# Fitting a Minibinder to a DUF86 Protein

A helical protein surface poses a mixed chemical problem: a partner has to cover its nonpolar patches without stranding the polar and charged groups beside them. The target here is a DUF86 domain-containing protein from Nitrosomonadales, and its partner is an 85-residue minibinder. Every structure and binding effect described is computed, not measured.

Target sequence: MKPHLQLIASRLSQLERLRAYLLHSTGKIEQCGMLQKSPAVYSLDDSNNLAAFRMRVSEFQEHLGKLLASIAREEEVEYSGFSDVLAFAEKSGIIASESVWKEIREIRNQINHEYEDDPDALTVILKKMVTCIPALLEWETGARNYCAAKFGLDDSAS

Starting binder sequence: SEEERKRRLEEKKAEMKPAIEKAMEKAPPGSREILQNAILVLEVAISPRMAMGLKEYLGAVIDLLELSPEEKEELRRELERVFPR

Computed backbone of the complex, before any changes:
């Protein structure tokens, strides 16, 4: 197998693990009622769950971006920046749109802000991020399906 | 077509929402909050290209519920019926 295809396969395997971590952390946010209560009353356990959720969202989107860049490189897409990678991914049907990717990245950045002076703003952003989770999962599935169809890279856990 | 896919997604939302609401009636408060969030996530879904992501998310939601195994299985059957594959 070509070394670059081995890299893509490795990134698919890593994203499979990150997908599971993301879903688990999303579940903790919901199970602990964190979308329905003020961050001003978050317990220490709620704070730990929030920290984990922040990290899992960031890791997932970042690694998905690396995978998309690797796919674009294997397809010999000429690009000078990540927006060109996103345009390729949109044209290929892997993501719904470049603008939605960037909007979700902005929500991810916002969730990592300090909200000590406005705890209700955190709840609004947390809800927005949770509503974006299905899109992130769909894009990973789309990238995985693209790699299977174009490169013959089956996920043996399918 | 894209318009047909959008219509099919709205049909799936309309089919899945009543099953979630029925489960909410049986659910203890913590599980009811989880199911309310699931309805929010379902309602904001606007692209037919989100169907598999929605299915996976809703499957994870069902696993978290404090409902009987029979009630969870009923919900899982409806999920598979509405989101096949």
């Amino acid at each position: 197998m070509k070394p670059h295809l081995q890299l893509i396969a490795s990134r698919l395997s890593q994203l499979e693990r990150l997908r599971a971590y993301l879903l688990h952390s999303t579940g903790k946010i919901e199970q602990c009622g964190m979308l329905q209560k003020s961050p001003a009353v978050y317990s220490l356990d709620d704070s730990n769950n929030l920290a984990a959720f922040r990290m899992r969202v960031s890791e997932f989107q970042e690694h998905l971006g690396k995978l998309l860049a690797s796919i674009a490189r294997e397809e010999e897409v000429e690009y000078s920046g990540f927006s060109d990678v996103l345009a390729f991914a949109e044209k290929s049907g892997i993501i719904a749109s470049e603008s939605v990717w960037k909007e979700i990245r902005e929500i991810r950045n916002q969730i990592n802000h300090e909200y000590e002076d406005d705890p209700d703003a955190l709840t609004v952003i947390l809800k927005k991020m949770v509503t974006c989770i299905p899109a992130l999962l769909e894009w990973e599935t789309g990238a995985r399906n693209y790699c299977a169809a174009k490169f013959g890279l089956d996920d043996s856990a399918s | 077509s894209e318009e047909e896919r959008k219509r099919r997604l709205e049909e799936k939302k309309a089919e899945m929402k009543p099953a979630i609401e029925k489960a909410m009636e049986k659910a203890p408060p913590g599980s009811r909050e989880i199911l309310q969030n699931a309805i929010l996530v379902l309602e904001v879904a606007i692209s037919p290209r989100m169907a598999m992501g929605l299915k996976e998310y809703l499957g994870a939601v069902i696993d978290l519920l404090e409902l009987s195994p029979e009630e969870k299985e009923e919900l899982r059957r409806e999920l598979e019926r509405v989101f096949p594959r």

The binder meets the target with helix 2, helix 3 and the loop between them. Each trial makes one or more swaps in the running best, initially the starting binder, and is compared with it.

## 1. L54W

What does L54W do in binder helix 3? It is predicted to weaken binding. The leucine rests against target P134, whereas the tryptophan variant has no reliable placement on the target. The indole may be too bulky for this spot, and leucine stays.

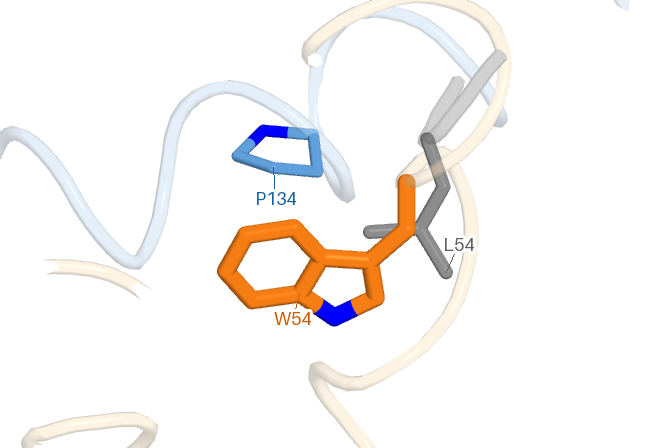
L54W beside target P134, with the old side chain in gray, the new one in orange and the target in blue. Throughout, dashed lines are the polar contacts of just the one model drawn; the text counts only contacts that most of the models share.

## 2. Y57E

How does Y57E, also in helix 3, fare? Predicted affinity is far lower. The tyrosine lies against target E30 and P134 and hydrogen bonds to E30. With glutamate, the binding geometry is uncertain. Losing the ring and bringing a negative charge toward E30 plausibly both hurt, so the swap is dropped.

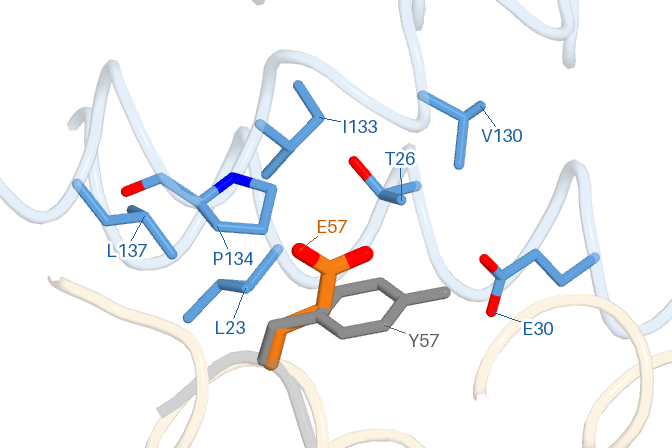
Y57E laid onto the earlier design's pose, near target E30, I133 and P134.

## 3. A51K + Y57R

What follows when A51K + Y57R adds two positive charges to helix 3? The pair scores far below the running best and is set aside. Binder A51 only grazes target E138, while binder Y57 engages target E30 and P134. No dependable complex emerges for the variant. Arginine could in principle pair with E30, but may be a poor substitute for the ring; the two swaps' effects cannot be separated.

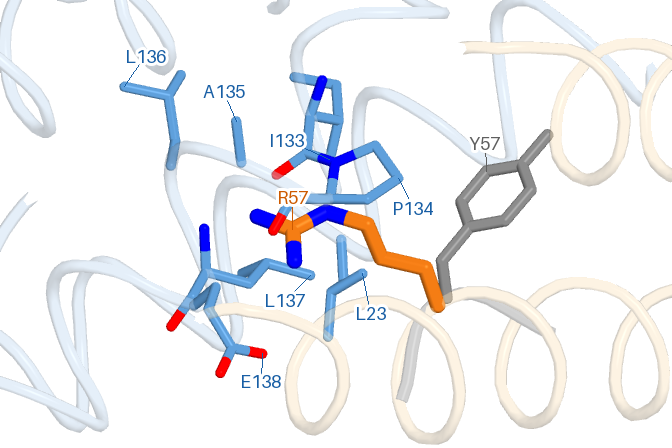
Y57R overlaid on the earlier pose, near target L23, P134 and L137.

## 4. N37Y + R49I

What is the effect of N37Y + R49I? Together they are predicted to diminish binding greatly. Binder N37, in helix 2, touches target L35 and hydrogen bonds to Q36. Binder R49, in the loop, merely brushes target G93, I95 and E138. The variant cannot be placed with confidence. Losing the asparagine's hydrogen bond is one possible cause, though this trial isolates neither swap. Neither is kept.

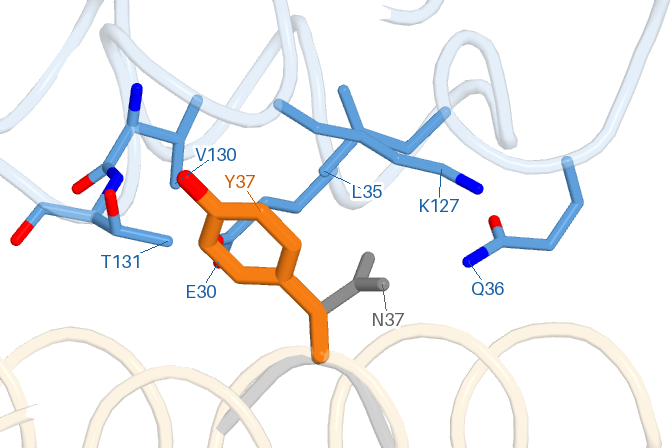
N37Y laid onto the earlier pose, near target E30, L35 and Q36.

## 5. G53S

How does helix 3 respond to G53S? Predicted affinity is much lower. Binder G53 hydrogen bonds through its backbone to target E138, and the serine variant has no well-defined position. Such a close backbone approach probably leaves little room for a side chain, so glycine remains.

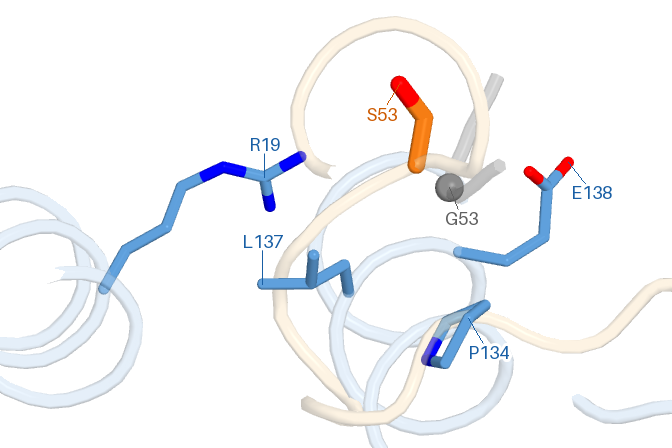
G53S overlaid on the earlier pose, with target R19, P134, L137 and E138.

## 6. G59A

What comes of adding a methyl group with G59A? The variant scores below the running best and is dropped. Binder G59, in helix 3, has no consistent contact with the target, yet the complex becomes uncertain with alanine. Alanine usually suits helices, and the contacts do not explain this result.

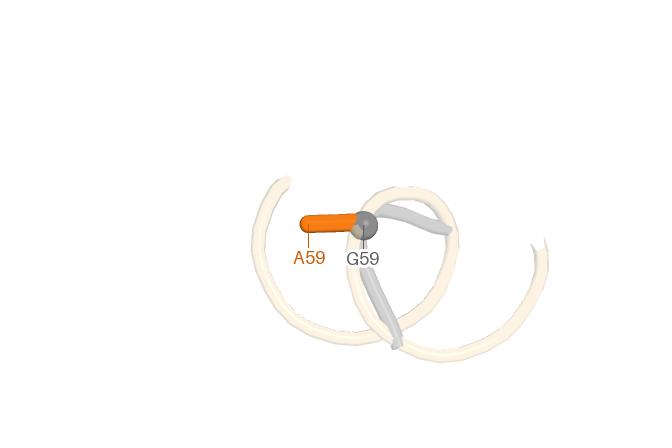
G59A laid onto the earlier pose, with no target residue close enough to draw.

## 7. M50H + G53A

Where does M50H + G53A rank? It scores far below the running best, which stands. Binder M50 reaches from the loop to target P134 and A135, and the binder's G53 backbone bonds to target E138. The variant's contacts are unresolved. Crowding at position 53 would agree with G53S, but trading flexible methionine for a polar ring may also contribute.

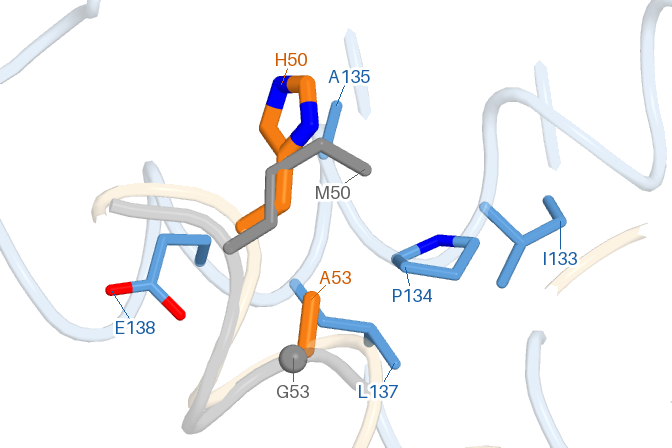
M50H + G53A overlaid on the earlier pose, near target P134, A135 and E138.

## 8. V41W

What happens when V41W enlarges a side chain in helix 2? It is predicted to weaken binding sharply. Valine sits against target T131 and P134, while tryptophan yields no trustworthy arrangement. The larger ring probably holds the helices apart, and valine is retained.

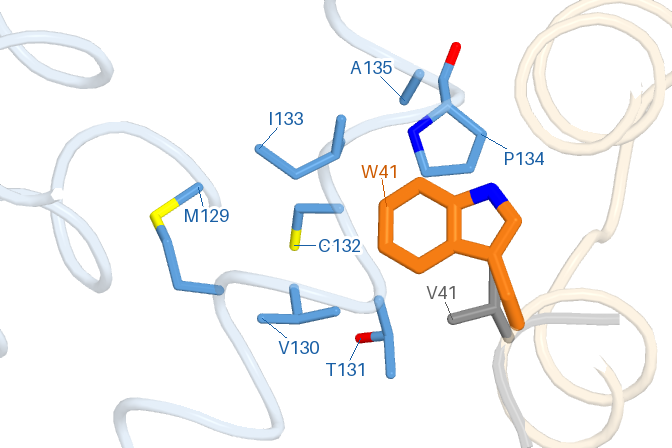
V41W laid onto the earlier pose, near target V130, T131 and P134.

## 9. E33P + V41A

How does E33P + V41A in helix 2 compare? Its predicted affinity is far lower, and both swaps are discarded. Beforehand, binder E33 touches target Q36 and binder V41 covers target T131 and P134; afterward, the placement is unclear. Proline may disturb the helix, alanine may leave a gap, or both.

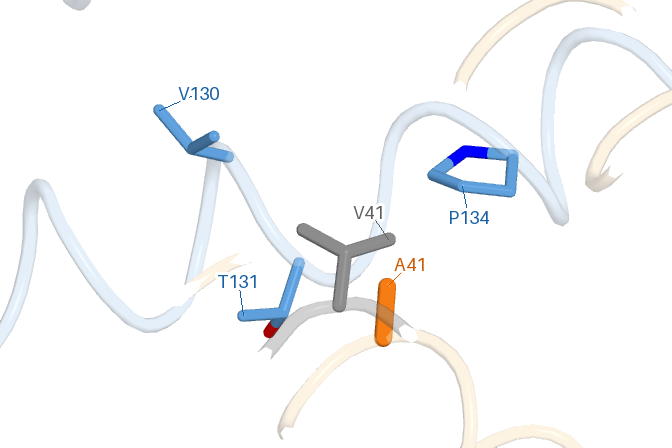
V41A with target V130, T131 and P134.

## 10. E33N + R49G

What does E33N + R49G do? It is predicted to boost binding greatly and becomes the running best. Where binder E33 touches target Q36, the new asparagine lies against target Q31 and G33 and hydrogen bonds to the Q31 backbone. In the loop, glycine gives up arginine's glancing contacts and makes no steady ones. Binder E56 also loses its packing against target R19 and L23.

A neutral amide can donate a hydrogen bond that glutamate cannot, and glycine may let the loop relax. Either could contribute, so the credit belongs to the pair.

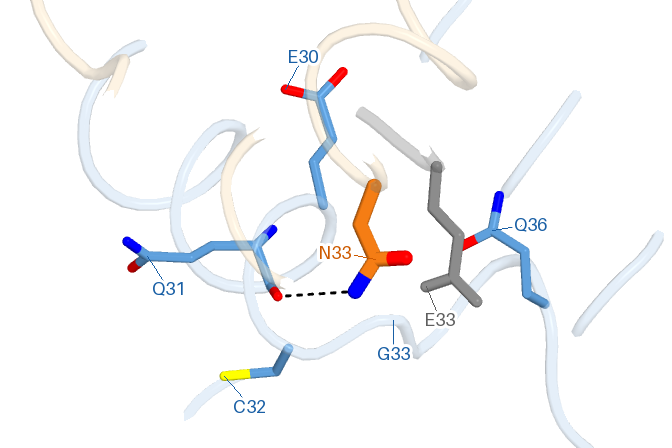
E33N near target Q31, G33 and Q36.

## 11. Y57F

What results when Y57F removes a hydroxyl group? Predicted affinity is far lower than that of the new running best. Binder Y57 hydrogen bonds to target E30 and leans on P134, while the phenylalanine variant cannot be positioned reliably. Because the ring is preserved, the result points to the hydroxyl and its bond to E30. Tyrosine stays.

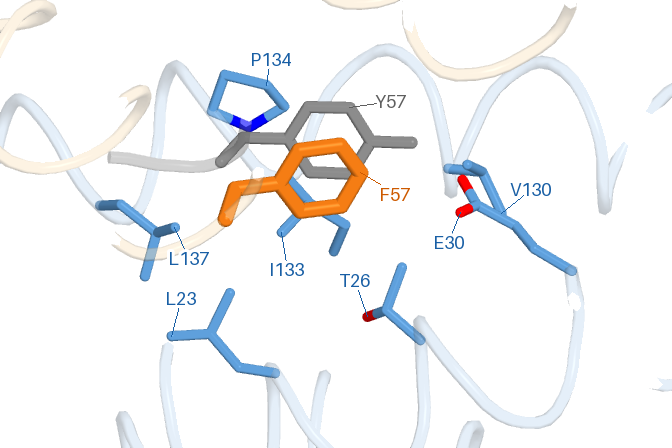
Y57F near target T26, E30 and P134.

## 12. M50N + L54M

How does M50N + L54M fare? The pair is predicted to diminish binding severely and is not kept. In the running best, binder M50 only skims target E138, and binder L54 contacts target P134. The variant has no convincing bound arrangement. A shorter, polar loop residue or the loss of leucine's branched shape could be responsible.

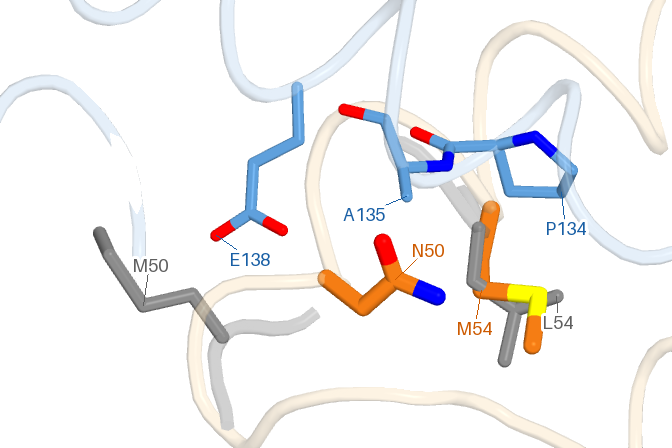
M50N + L54M with target P134, A135 and E138.

## 13. P48R

What does P48R do at the end of helix 2? It is predicted to strengthen binding and joins the running best. Proline makes no lasting target contact, whereas arginine forms a salt bridge with target E103, the likely source of the gain. Binder A45 also gains contact with target P134. Binder N33 loses its hydrogen bond to the target Q31 backbone, which suggests that this bond is dispensable.

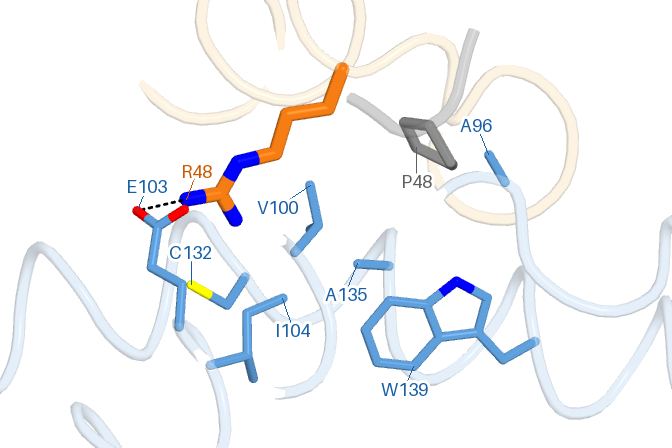
P48R near target V100, E103 and I104.

## 14. A45M

What follows from lengthening a helix 2 side chain with A45M? The variant scores far below the running best. Alanine touches target P134, and methionine reaches both P134 and A135. However, binder V41 loses target V130, and binder M50 loses target P134. The longer chain seems to gain its contact by displacing its neighbors, so alanine remains.

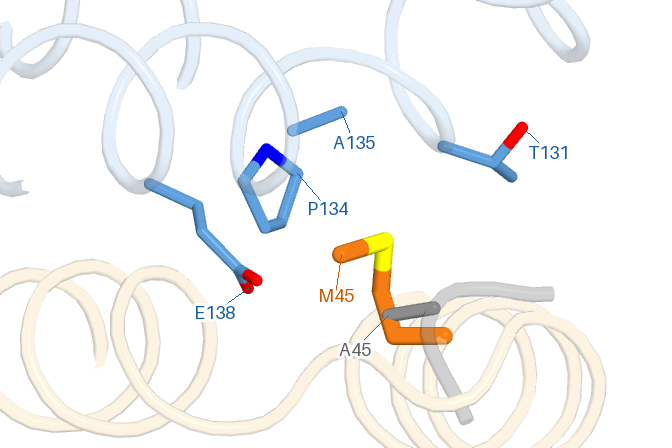
A45M with target T131, P134, A135 and E138.

## 15. R48Y + Y57K

How does R48Y + Y57K compare? Predicted affinity is much lower, and the pair is dropped. Binder R48 pairs with target E103, and binder Y57 engages target E30 and P134; the replacements leave the complex poorly defined. Tyrosine cannot form a salt bridge and lysine has no ring, so either swap could be costly.

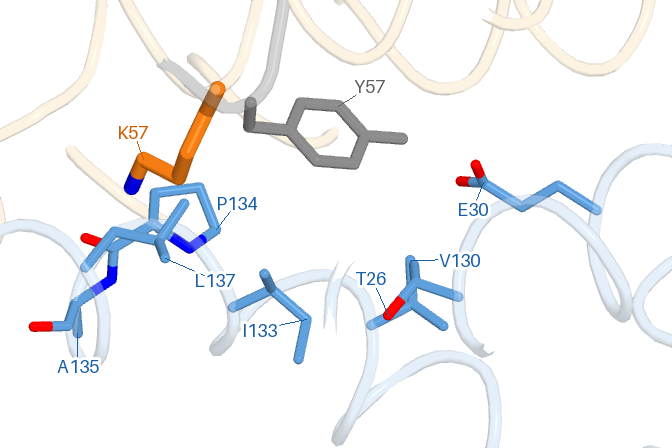
Y57K overlaid on the earlier pose, near target T26, E30 and P134.

## 16. N37Y

What does N37Y do alone? It is predicted to weaken binding greatly and is not kept. Binder N37 fits against target E30 and L35 and hydrogen bonds to Q36, while the tyrosine variant has no credible placement. The site appears to suit a compact amide. This swap could account for trial 4, although the surrounding design differs and R49I is never tested alone.

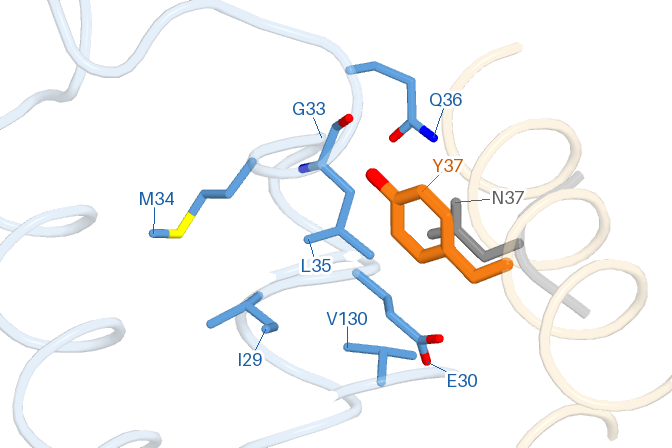
N37Y laid onto the earlier pose, near target E30, L35 and Q36.

## The resulting design

The overall best carries E33N + R49G + P48R. Its predicted affinity is far higher than the starting binder's, and its interface is modelled with confidence.

Final binder sequence: SEEERKRRLEEKKAEMKPAIEKAMEKAPPGSRNILQNAILVLEVAISRGMAMGLKEYLGAVIDLLELSPEEKEELRRELERVFPR

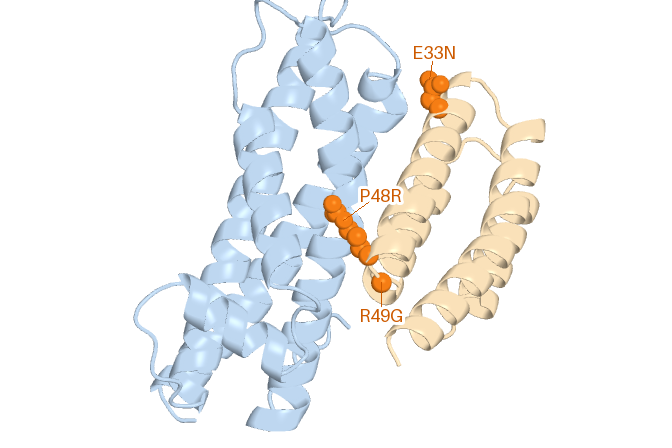
The whole final complex, with the target in pale blue, the binder in pale orange and E33N + R49G + P48R as orange spheres.

## What this target wants from a binder

The predictions favor a closely fitted nonpolar surface over target V130, T131, P134 and A135, supplied by binder L40, V41, V44, A45 and M50. They prefer valine at binder position 41, alanine at 45 and leucine at nearby 54 to the bulkier residues tried. Binder A60 and L64, neither of them varied, extend the contact to target L23 and G27.

Around that surface, they favor specific polar partners: binder Y57, with its hydroxyl, for target E30; binder N37 for target Q36; the backbone of binder M52 and G53 for target E138; and binder R48 for target E103. Binder E56, also unvaried, pairs with target R19. Binder N33 and G49 are favored as a pair.

The predictions argue against extra bulk at binder positions 37, 41, 45 and 54, a side chain at 53, alanine at 59, and every replacement tried for Y57.